# Substitutions in a minibinder against an ASCH domain-containing protein

The target was an ASCH domain-containing protein from the fish group Clupeocephala, possibly a single domain of a longer chain. Its binding site consisted largely of loops and mixed aromatic side chains with charged ones.

Target sequence: MMLLCSMAVQMWCLSFRQPYAGLVLDGVKTVESRWRPLLAPLENRTLAVHIAWRDWEGEEWRAALGGAWGLSAARVQELLESGERFGRGVVAGLVDVGGTWQCPASLPEAELAELQRSAVLIGLEQKHLTRLSNPRWLKGPLKAPGGRDLWTVEIPAELFP

Starting binder, 63 residues: DREELLRSMAENIRKLHEEIVELVAAGKPEDEARIERLTRVLARYMEDYAKVARGEPPDGDDQ

Predicted structure:
Amino acid sequence: MMLLCSMAVQMWCLSFRQPYAGLVLDGVKTVESRWRPLLAPLENRTLAVHIAWRDWEGEEWRAALGGAWGLSAARVQELLESGERFGRGVVAGLVDVGGTWQCPASLPEAELAELQRSAVLIGLEQKHLTRLSNPRWLKGPLKAPGGRDLWTVEIPAELFP
Amino acid sequence: DREELLRSMAENIRKLHEEIVELVAAGKPEDEARIERLTRVLARYMEDYAKVARGEPPDGDDQ
């Protein structure tokens, strides 16, 4: 019965600073925003989510969670704690990648507000937006240093949920 | 690659700034909240530009 030991799946991985890594994996952040169309080639594929060592520089996610999401401070704290379940410097989960498009320079305020709510971020105009779906945590963390842009990782099959 | 990214970012910043200027010039009270939001977005986009200019990632994907 040695045929299944050491199976691993190679896939593309993206590093997210906290709290955004946890917000993706817990299904709060369903739109990714980038200056370049980095995720466009990954449409209809699964992306590994790495939890970076650093925090996001800024606090605009607090206003988005408290305002657009209407979450209490206690609920926000629960999300932050959930996102740290595996610590940092680890591949922690998977997400499915949808379509990528460029956000128009101008669009109806209600439509922009919904996108900013889904991205948990303000300032999407002219940036490249990607739908994310079916987030899931791995069974345990996989230590990895992370990287800039897309990089590849081999995930042991036993960690897949 | 970096210089092309900086050029693209500068174009986006320029367009955003022009939108703000036009809204201010029109002077409509209903645009005040939009002007304030776009000004904050402009400030953030300029910070991202500065990150790329000094060799840092603008989208927070690093170690």
């Amino acid at each position: 019965m040695m045929l299944l030991c050491s199976m691993a799946v190679q896939m593309w991985c993206l590093s997210f600073r906290q709290p955004y890594a946890g917000l993706v994996l817990d299904g709060v952040k369903t739109v990714e925003s980038r200056w370049r169309p980095l995720l466009a080639p990954l449409e209809n594929r699964t992306l590994a989510v790495h939890i970076a060592w650093r925090d996001w520089e800024g606090e605009e996610w607090r206003a988005a969670l408290g305002g657009a999401w209407g979450l209490s401070a206690a609920r926000v704290q629960e999300l932050l704690e959930s996102g740290e379940r595996f610590g940092r410097g680890v591949v922690a989960g998977l997400v499915d990648v949808g379509g990528t498009w460029q956000c128009p320079a101008s669009l109806p305020e209600a439509e922009l507000a919904e996108l900013q709510r889904s991205a948990v971020l303000i300032g999407l105009e002219q940036k490249h937006l990607t739908r994310l779906s079916n987030p899931r945590w791995l069974k345990g963390p996989l230590k990895a240093p992370g990287g800039r842009d897309l990089w590849t990782v081999e995930i042991p099959a036993e960690l897949f949920p | 690659d970096r210089e092309e990214l900086l050029r693209s970012m500068a174009e986006n910043i320029r367009k955003l700034h022009e939108e703000i200027v036009e809204l201010v010039a029109a002077g409509k009270p209903e645009d005040e909240a939009r002007i304030e939001r776009l000004t904050r977005v402009l400030a953030r986009y300029m910070e991202d530009y500065a990150k790329v200019a000094r060799g840092e990632p603008p989208d927070g994907d690093d170690q």

The binder met this site with two helices and an acidic tail. Both helices touched target Trp35, the second also ran along the target loop from Leu121 to Lys127, and the tail lay among target arginines. All structures and binding effects described here were computed and would need to be confirmed by experiment. In each round, substitutions were made in the parent, meaning the best binder up to that point.

## 1. Asp61Trp

The binder with Asp61Trp was predicted to underperform the parent. Asp61, in the tail, had formed a salt bridge with target Arg34, although it sat near the like charge of target Asp149. Tryptophan removed that repulsion and lay against target Arg148 and Asp149, but gave up the salt bridge. The binder also shifted, breaking helix 2 salt bridges to target Glu60 and Glu109. These losses probably outweighed the new contacts, and Asp61 was kept.

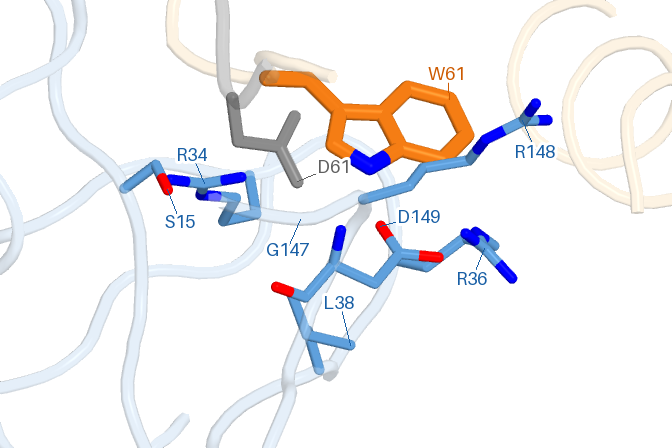
Asp61Trp, with the old side chain in gray, the new one in orange, and target residues including Arg34, Arg148 and Asp149 in blue. Each close-up shows one of several predicted models, with close polar atoms joined by dashes; the text counts only contacts that most of the models share.

## 2. Arg37Ala and Arg44Gln

Arg37Ala and Arg44Gln, within helix 2, together disfavored predicted binding. Arg37 had paired with target Glu109 and Glu125, while Arg44 had paired with target Glu60 and hydrogen-bonded to the target backbone at Ile122 and Gly123. The variant adopted a different pose, with Ala37 against target Ala40 and Pro41, and Gln44 against target Arg36. The positive charges may have positioned the helix, though their separate roles were unresolved. The parent was retained.

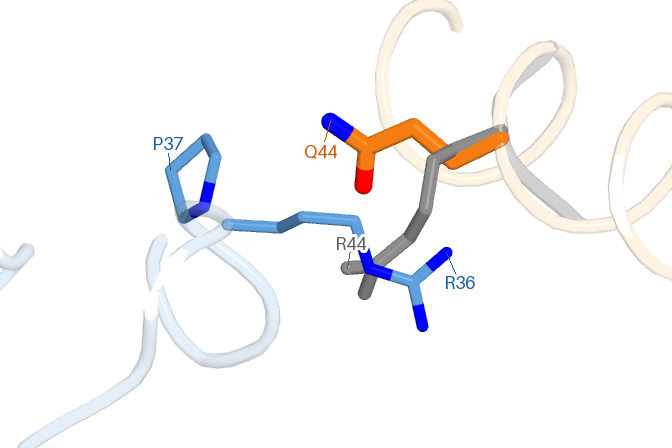
Arg44Gln beside target Arg36 and Pro37, with the parent superimposed on the new pose.

## 3. Pro57Asp and Asp62Glu

When the Pro57Asp and Asp62Glu variant was assessed, it was predicted to bind less strongly than the parent. Pro57 had rested against target Arg148, whereas Asp57 brought a negative charge close to target Asp149. Farther along the tail, Glu62 preserved the salt bridge to target Arg17 but lost the one to Arg54. Either the repulsion or the lost pairing could have been responsible, and neither substitution was kept.

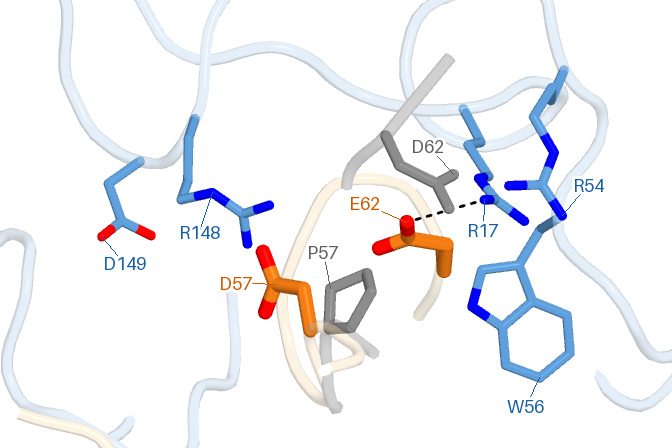
Pro57Asp and Asp62Glu with target Arg17, Arg54, Arg148 and Asp149, the parent overlaid on the new pose.

## 4. Met9Gln and Asp48Asn

The binder carrying Met9Gln and Asp48Asn fell short of the parent in computed binding. Both positions, one on each helix, still touched target Trp35. However, glutamine offered the indole ring a more polar neighbor than methionine had, and Asn48 lacked the hydrogen bond that aspartate had made to it. The binder shifted as well. A poorer fit around the ring was a plausible cause, and the pair was discarded.

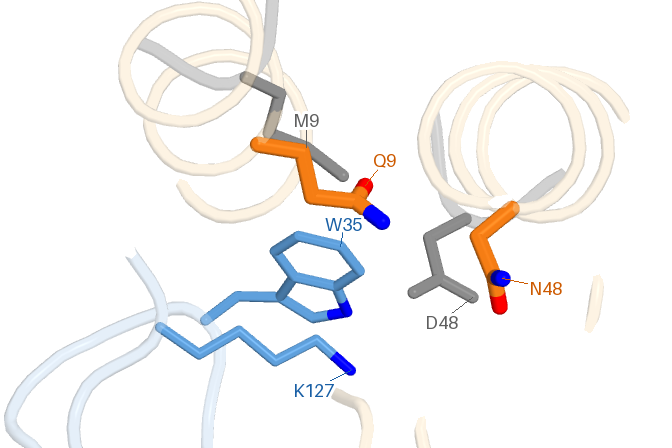
Met9Gln and Asp48Asn with target Trp35 and Lys127.

## 5. Ser8Tyr

Ser8Tyr, within helix 1, was predicted to favor binding to the target. The small serine had made no lasting contact, but tyrosine reached target Arg36 and Pro37. An aromatic ring can lie against both an arginine side chain and a proline ring, so the gain probably came from newly buried surface. Elsewhere, binder Asn12 gained hydrogen bonds to target Gln102 and the Trp35 backbone, while binder Asp48 lost its hold on Trp35. This variant became the parent.

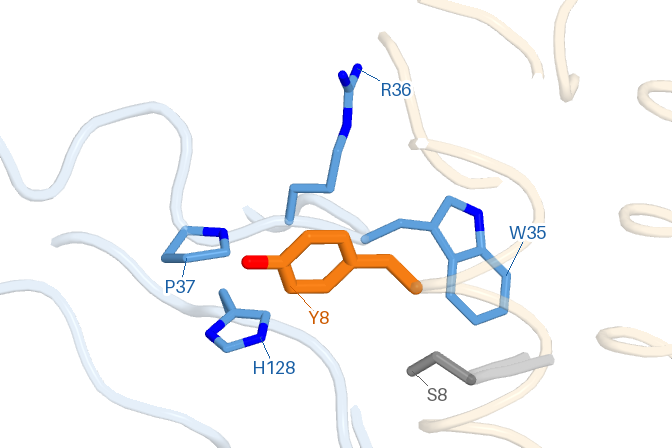
Ser8Tyr with target Trp35, Arg36, Pro37 and His128.

## 6. Asn12Ala and Pro58Asp

The variant with Asn12Ala and Pro58Asp was computed to bind more strongly than the parent. In helix 1, Asn12 had hydrogen-bonded to target Gln102 and the target backbone at Trp35 and Gln126. Alanine kept only a nonpolar contact with Trp35, and binder Tyr8 now settled against that residue too. Position 58, in the tail, only grazed the target before and after.

The smaller residue at position 12 may have let the helix seat better, and hydrogen bonds at an interface often add little because they replace bonds to water. Neither substitution was tested alone, however, and both were carried forward with Tyr8.

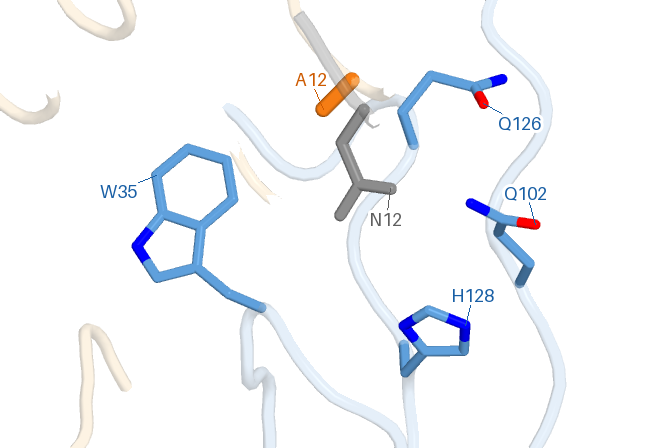
Asn12Ala with target Trp35, Gln102, Gln126 and His128.

## 7. Asp62Ala

The binder with Asp62Ala matched the parent in predicted binding. In this parent, Asp62 lay against target Trp56 and formed a salt bridge with target Lys127, whereas alanine only brushed the surface. An exposed ion pair on a flexible tail may have been worth little. The parent was unchanged.

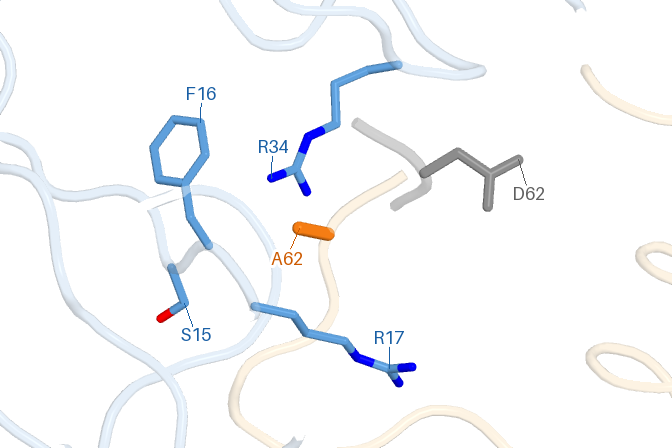
Asp62Ala near target Ser15, Phe16, Arg17 and Arg34, with the parent superimposed on the new pose.

## 8. Gly60Ile and Asp62Ala

Gly60Ile and Asp62Ala, both in the tail, had a neutral influence on modelled binding. Gly60 had skimmed target Arg34, and the bulkier isoleucine found no stable partner to bury its hydrophobic surface. Ala62 again gave up target Trp56 and Lys127 without evident cost. Neither substitution was adopted.

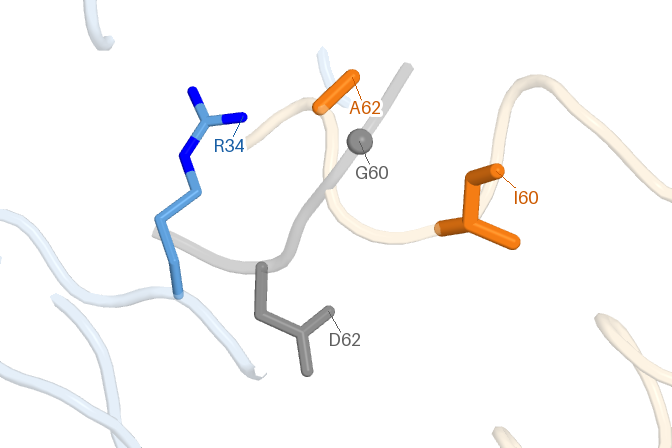
Gly60Ile and Asp62Ala with target Arg34, the parent overlaid on the new pose.

## 9. Lys15Arg and Val41Thr

With Lys15Arg and Val41Thr, the variant was expected to bind about as strongly as the parent. In helix 1, arginine leaned on target Gln126 just as lysine had. In helix 2, threonine loosened the contact that valine had made with target Gly123. Both substitutions roughly preserved side-chain size, which may explain why they were tolerated. The parent stood.

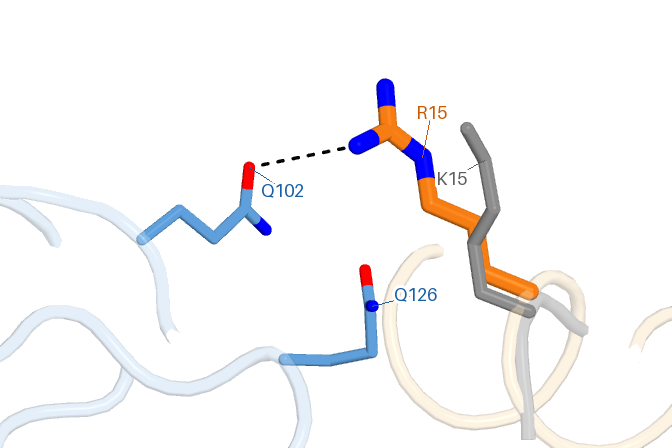
Lys15Arg with target Gln102 and Gln126.

## 10. Asp48Asn and Asp62Ala

The binder with Asp48Asn and Asp62Ala was predicted to equal the parent. Asp48 by now made only glancing contact with target Trp35, and the neutral amide sat more fully against it. Ala62 lost the salt bridge to target Lys127, while binder Arg34 regained one with target Glu109. The exchange brought no apparent benefit and was not kept.

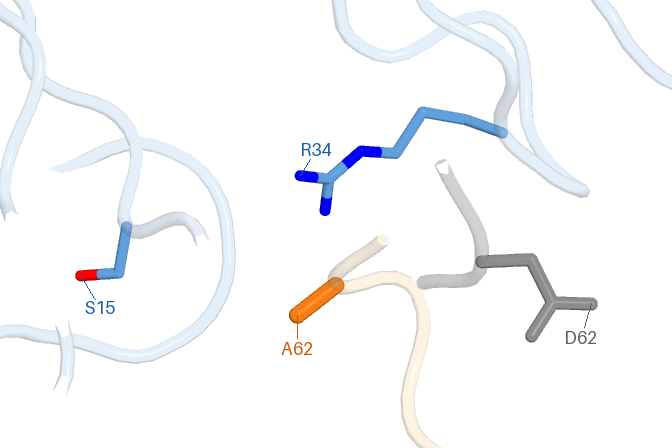
Asp62Ala with target Ser15 and Arg34, the parent superimposed on the new pose.

## 11. Leu5Trp and Val41Arg

Leu5Trp in helix 1 and Val41Arg in helix 2 were together neutral for computed binding. Tryptophan touched the same target residues as leucine, Trp35 and Arg36. Arginine extended beyond target Gly123 to reach Ile122 and form a salt bridge with Glu125. Binder Tyr8, however, lost contact with target Trp35, which may have offset any gain. The parent was retained.

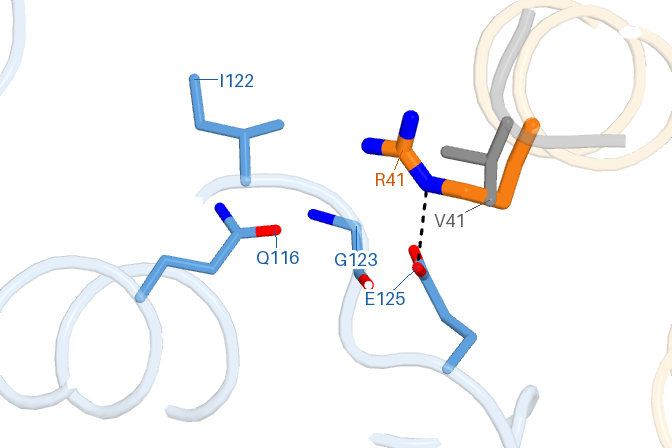
Val41Arg with target Ile122, Gly123 and Glu125.

## 12. Asp48Asn

Assessed alone, Asp48Asn gave a variant predicted to bind as strongly as the parent. Asparagine again rested on target Trp35, and it was not adopted. Its neutrality cast some suspicion on Met9Gln in round 4, but did not settle the matter, because Asp48 in that earlier parent had still had a hydrogen bond to lose.

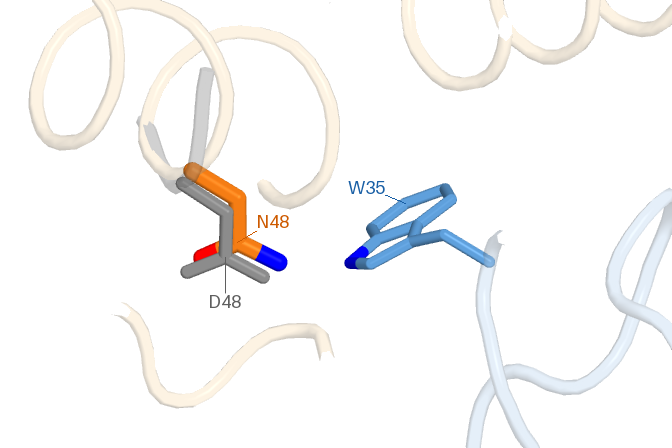
Asp48Asn beside target Trp35.

## 13. Ala33Lys

The binder with Ala33Lys was level with the parent in modelled binding. Neither side chain at this helix 2 position made a persistent contact with the target, so the added charge presumably had nothing to act on. Alanine remained.

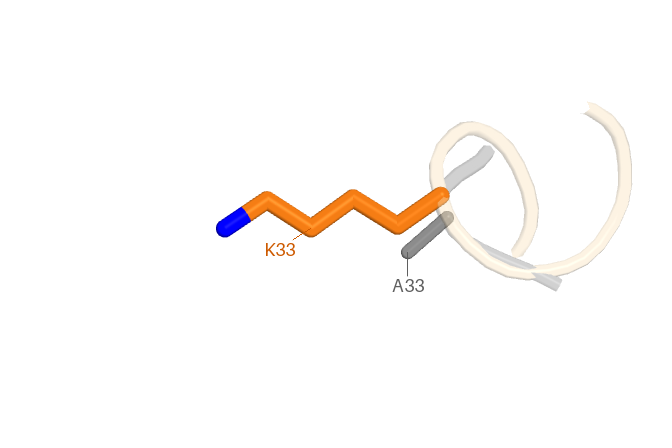
Ala33Lys, with no target residue near enough to be drawn.

## 14. Gly60Ile

Gly60Ile, within the tail, neither favored nor disfavored predicted binding. With Asp62 present, isoleucine reached target Trp35, as it had not in round 8, while binder Leu16 lost contact with target Glu125. Simply adding a hydrophobic neighbor to the tryptophan seemed insufficient, and glycine was kept.

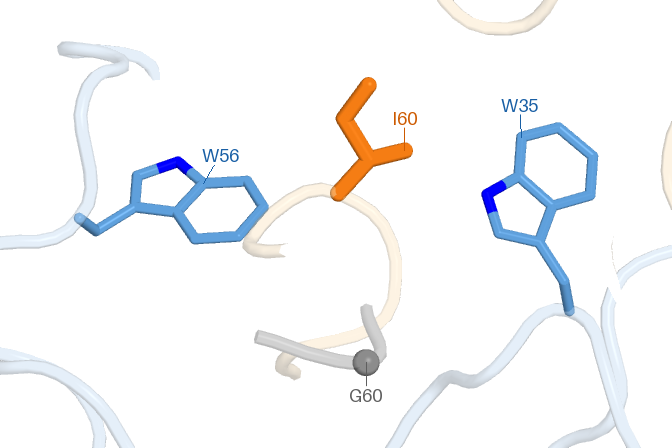
Gly60Ile with target Trp35 and Trp56, the parent overlaid on the new pose.

## 15. Asp48Met and Asp62Ile

The Asp48Met and Asp62Ile variant was computed to bind about as well as the parent. Methionine, flexible and nonpolar, lay against target Trp35, while isoleucine abandoned target Trp56 and Lys127. Since losing those tail contacts had already appeared harmless, methionine probably added little. Neither substitution was carried forward.

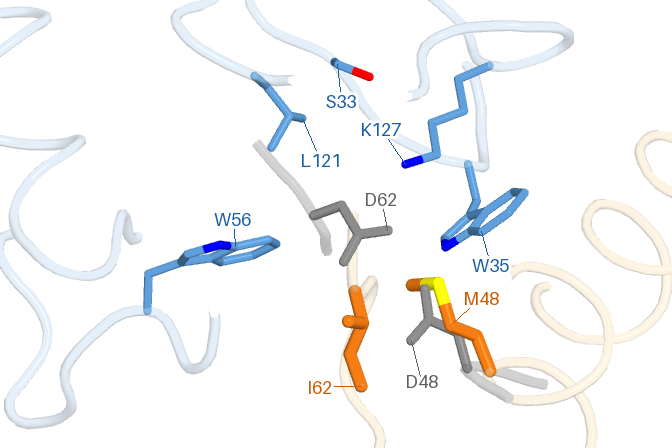
Asp48Met and Asp62Ile with target Trp35, Trp56, Leu121 and Lys127.

## 16. Lys15Arg

The binder with Lys15Arg alone was predicted to match the parent. As in round 9, one long, positive side chain replaced another against target Gln126, and the guanidinium group found no additional partner. Lysine was retained.

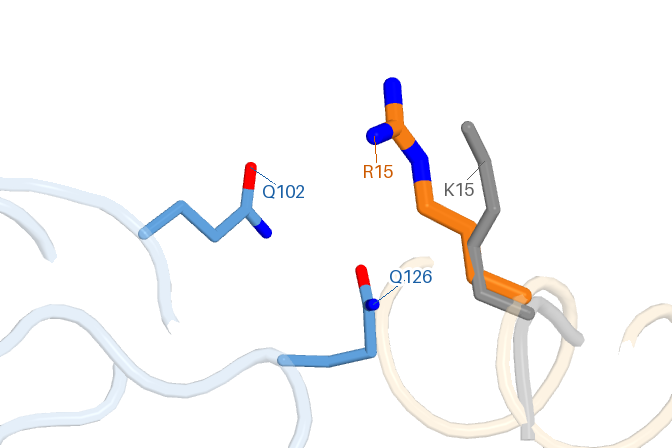
Lys15Arg beside target Gln102 and Gln126.

## 17. Arg34Met

Arg34Met, in helix 2 of the binder, had a neutral influence on computed binding. Methionine preserved the contact with target Ser106 but could not donate arginine's hydrogen bond to its backbone. New hydrogen bonds, from binder Glu19 to target Ser106 and from binder Arg37 to the target Ala105 backbone, may have compensated. The parent was unchanged.

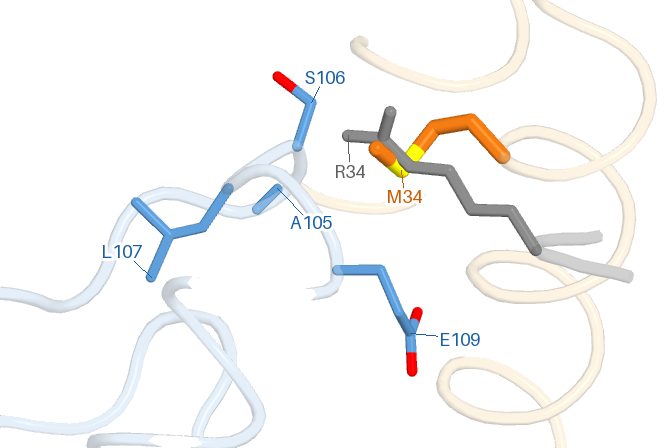
Arg34Met with target Ala105, Ser106, Leu107 and Glu109.

## 18. Tyr8Arg and Arg34Glu

When Tyr8Arg and Arg34Glu were assessed together, the variant was predicted to bind about as strongly as the parent. It did so in a different pose. Tyr8 had nestled among target Trp35, Arg36, Pro37 and His128, whereas Arg8 lay against target Arg88 despite their like charges. Glu34 left target Ser106 and found no lasting partner. These contacts did not explain the result, and the pair was not adopted.

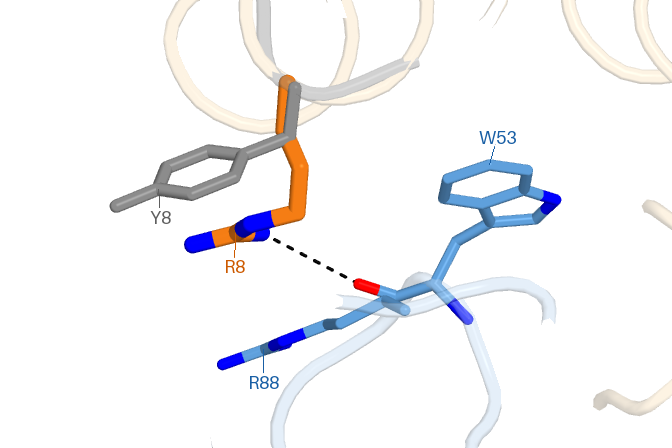
Tyr8Arg with target Trp53 and Arg88, the parent superimposed on the new pose.

## The resulting design

The best design was the one from round 6, carrying Ser8Tyr, Asn12Ala and Pro58Asp. It was predicted to bind far better than the starting binder, and its interface was modelled with confidence.

Final sequence: DREELLRYMAEAIRKLHEEIVELVAAGKPEDEARIERLTRVLARYMEDYAKVARGEPDDGDDQ

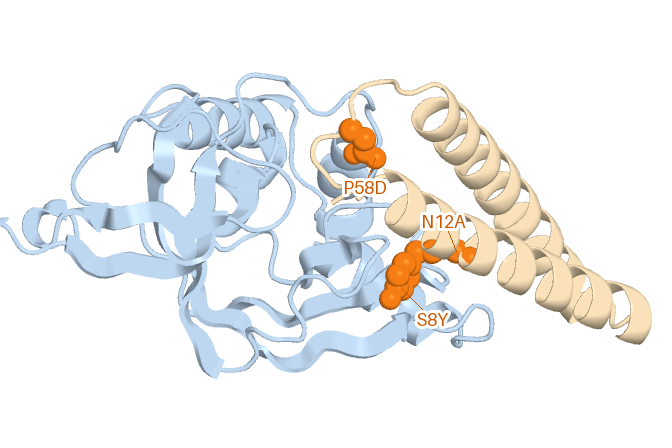
The whole final complex, with the target in pale blue, the binder in pale orange, and side chains that differ from the start as orange spheres.

## What the target wanted from a binder

The predictions favored a largely nonpolar face around target Trp35, built from binder Leu5, Tyr8, Met9, Ala12 and Tyr45. Tyrosine at position 8 was the only substitution to help on its own, although a differently posed variant managed without it. A small residue at position 12 was favored in company with Asp58. On helix 2, Tyr45, which was never varied, hydrogen-bonded to the target backbone at Gly123 and Glu125, and Arg37 supplied a positive partner for target Glu125.

Binder positions 15, 33, 34, 41, 48, 60 and 62 tolerated the substitutions tried in the improved parent, but extra bulk or hydrophobicity there brought no predicted gain. In the starting binder, the predictions argued against tryptophan in place of Asp61 and against three paired changes: removing the arginines at 37 and 44, placing amides at 9 and 48 beside target Trp35, and putting an acid at 57, near target Asp149, while lengthening the one at 62.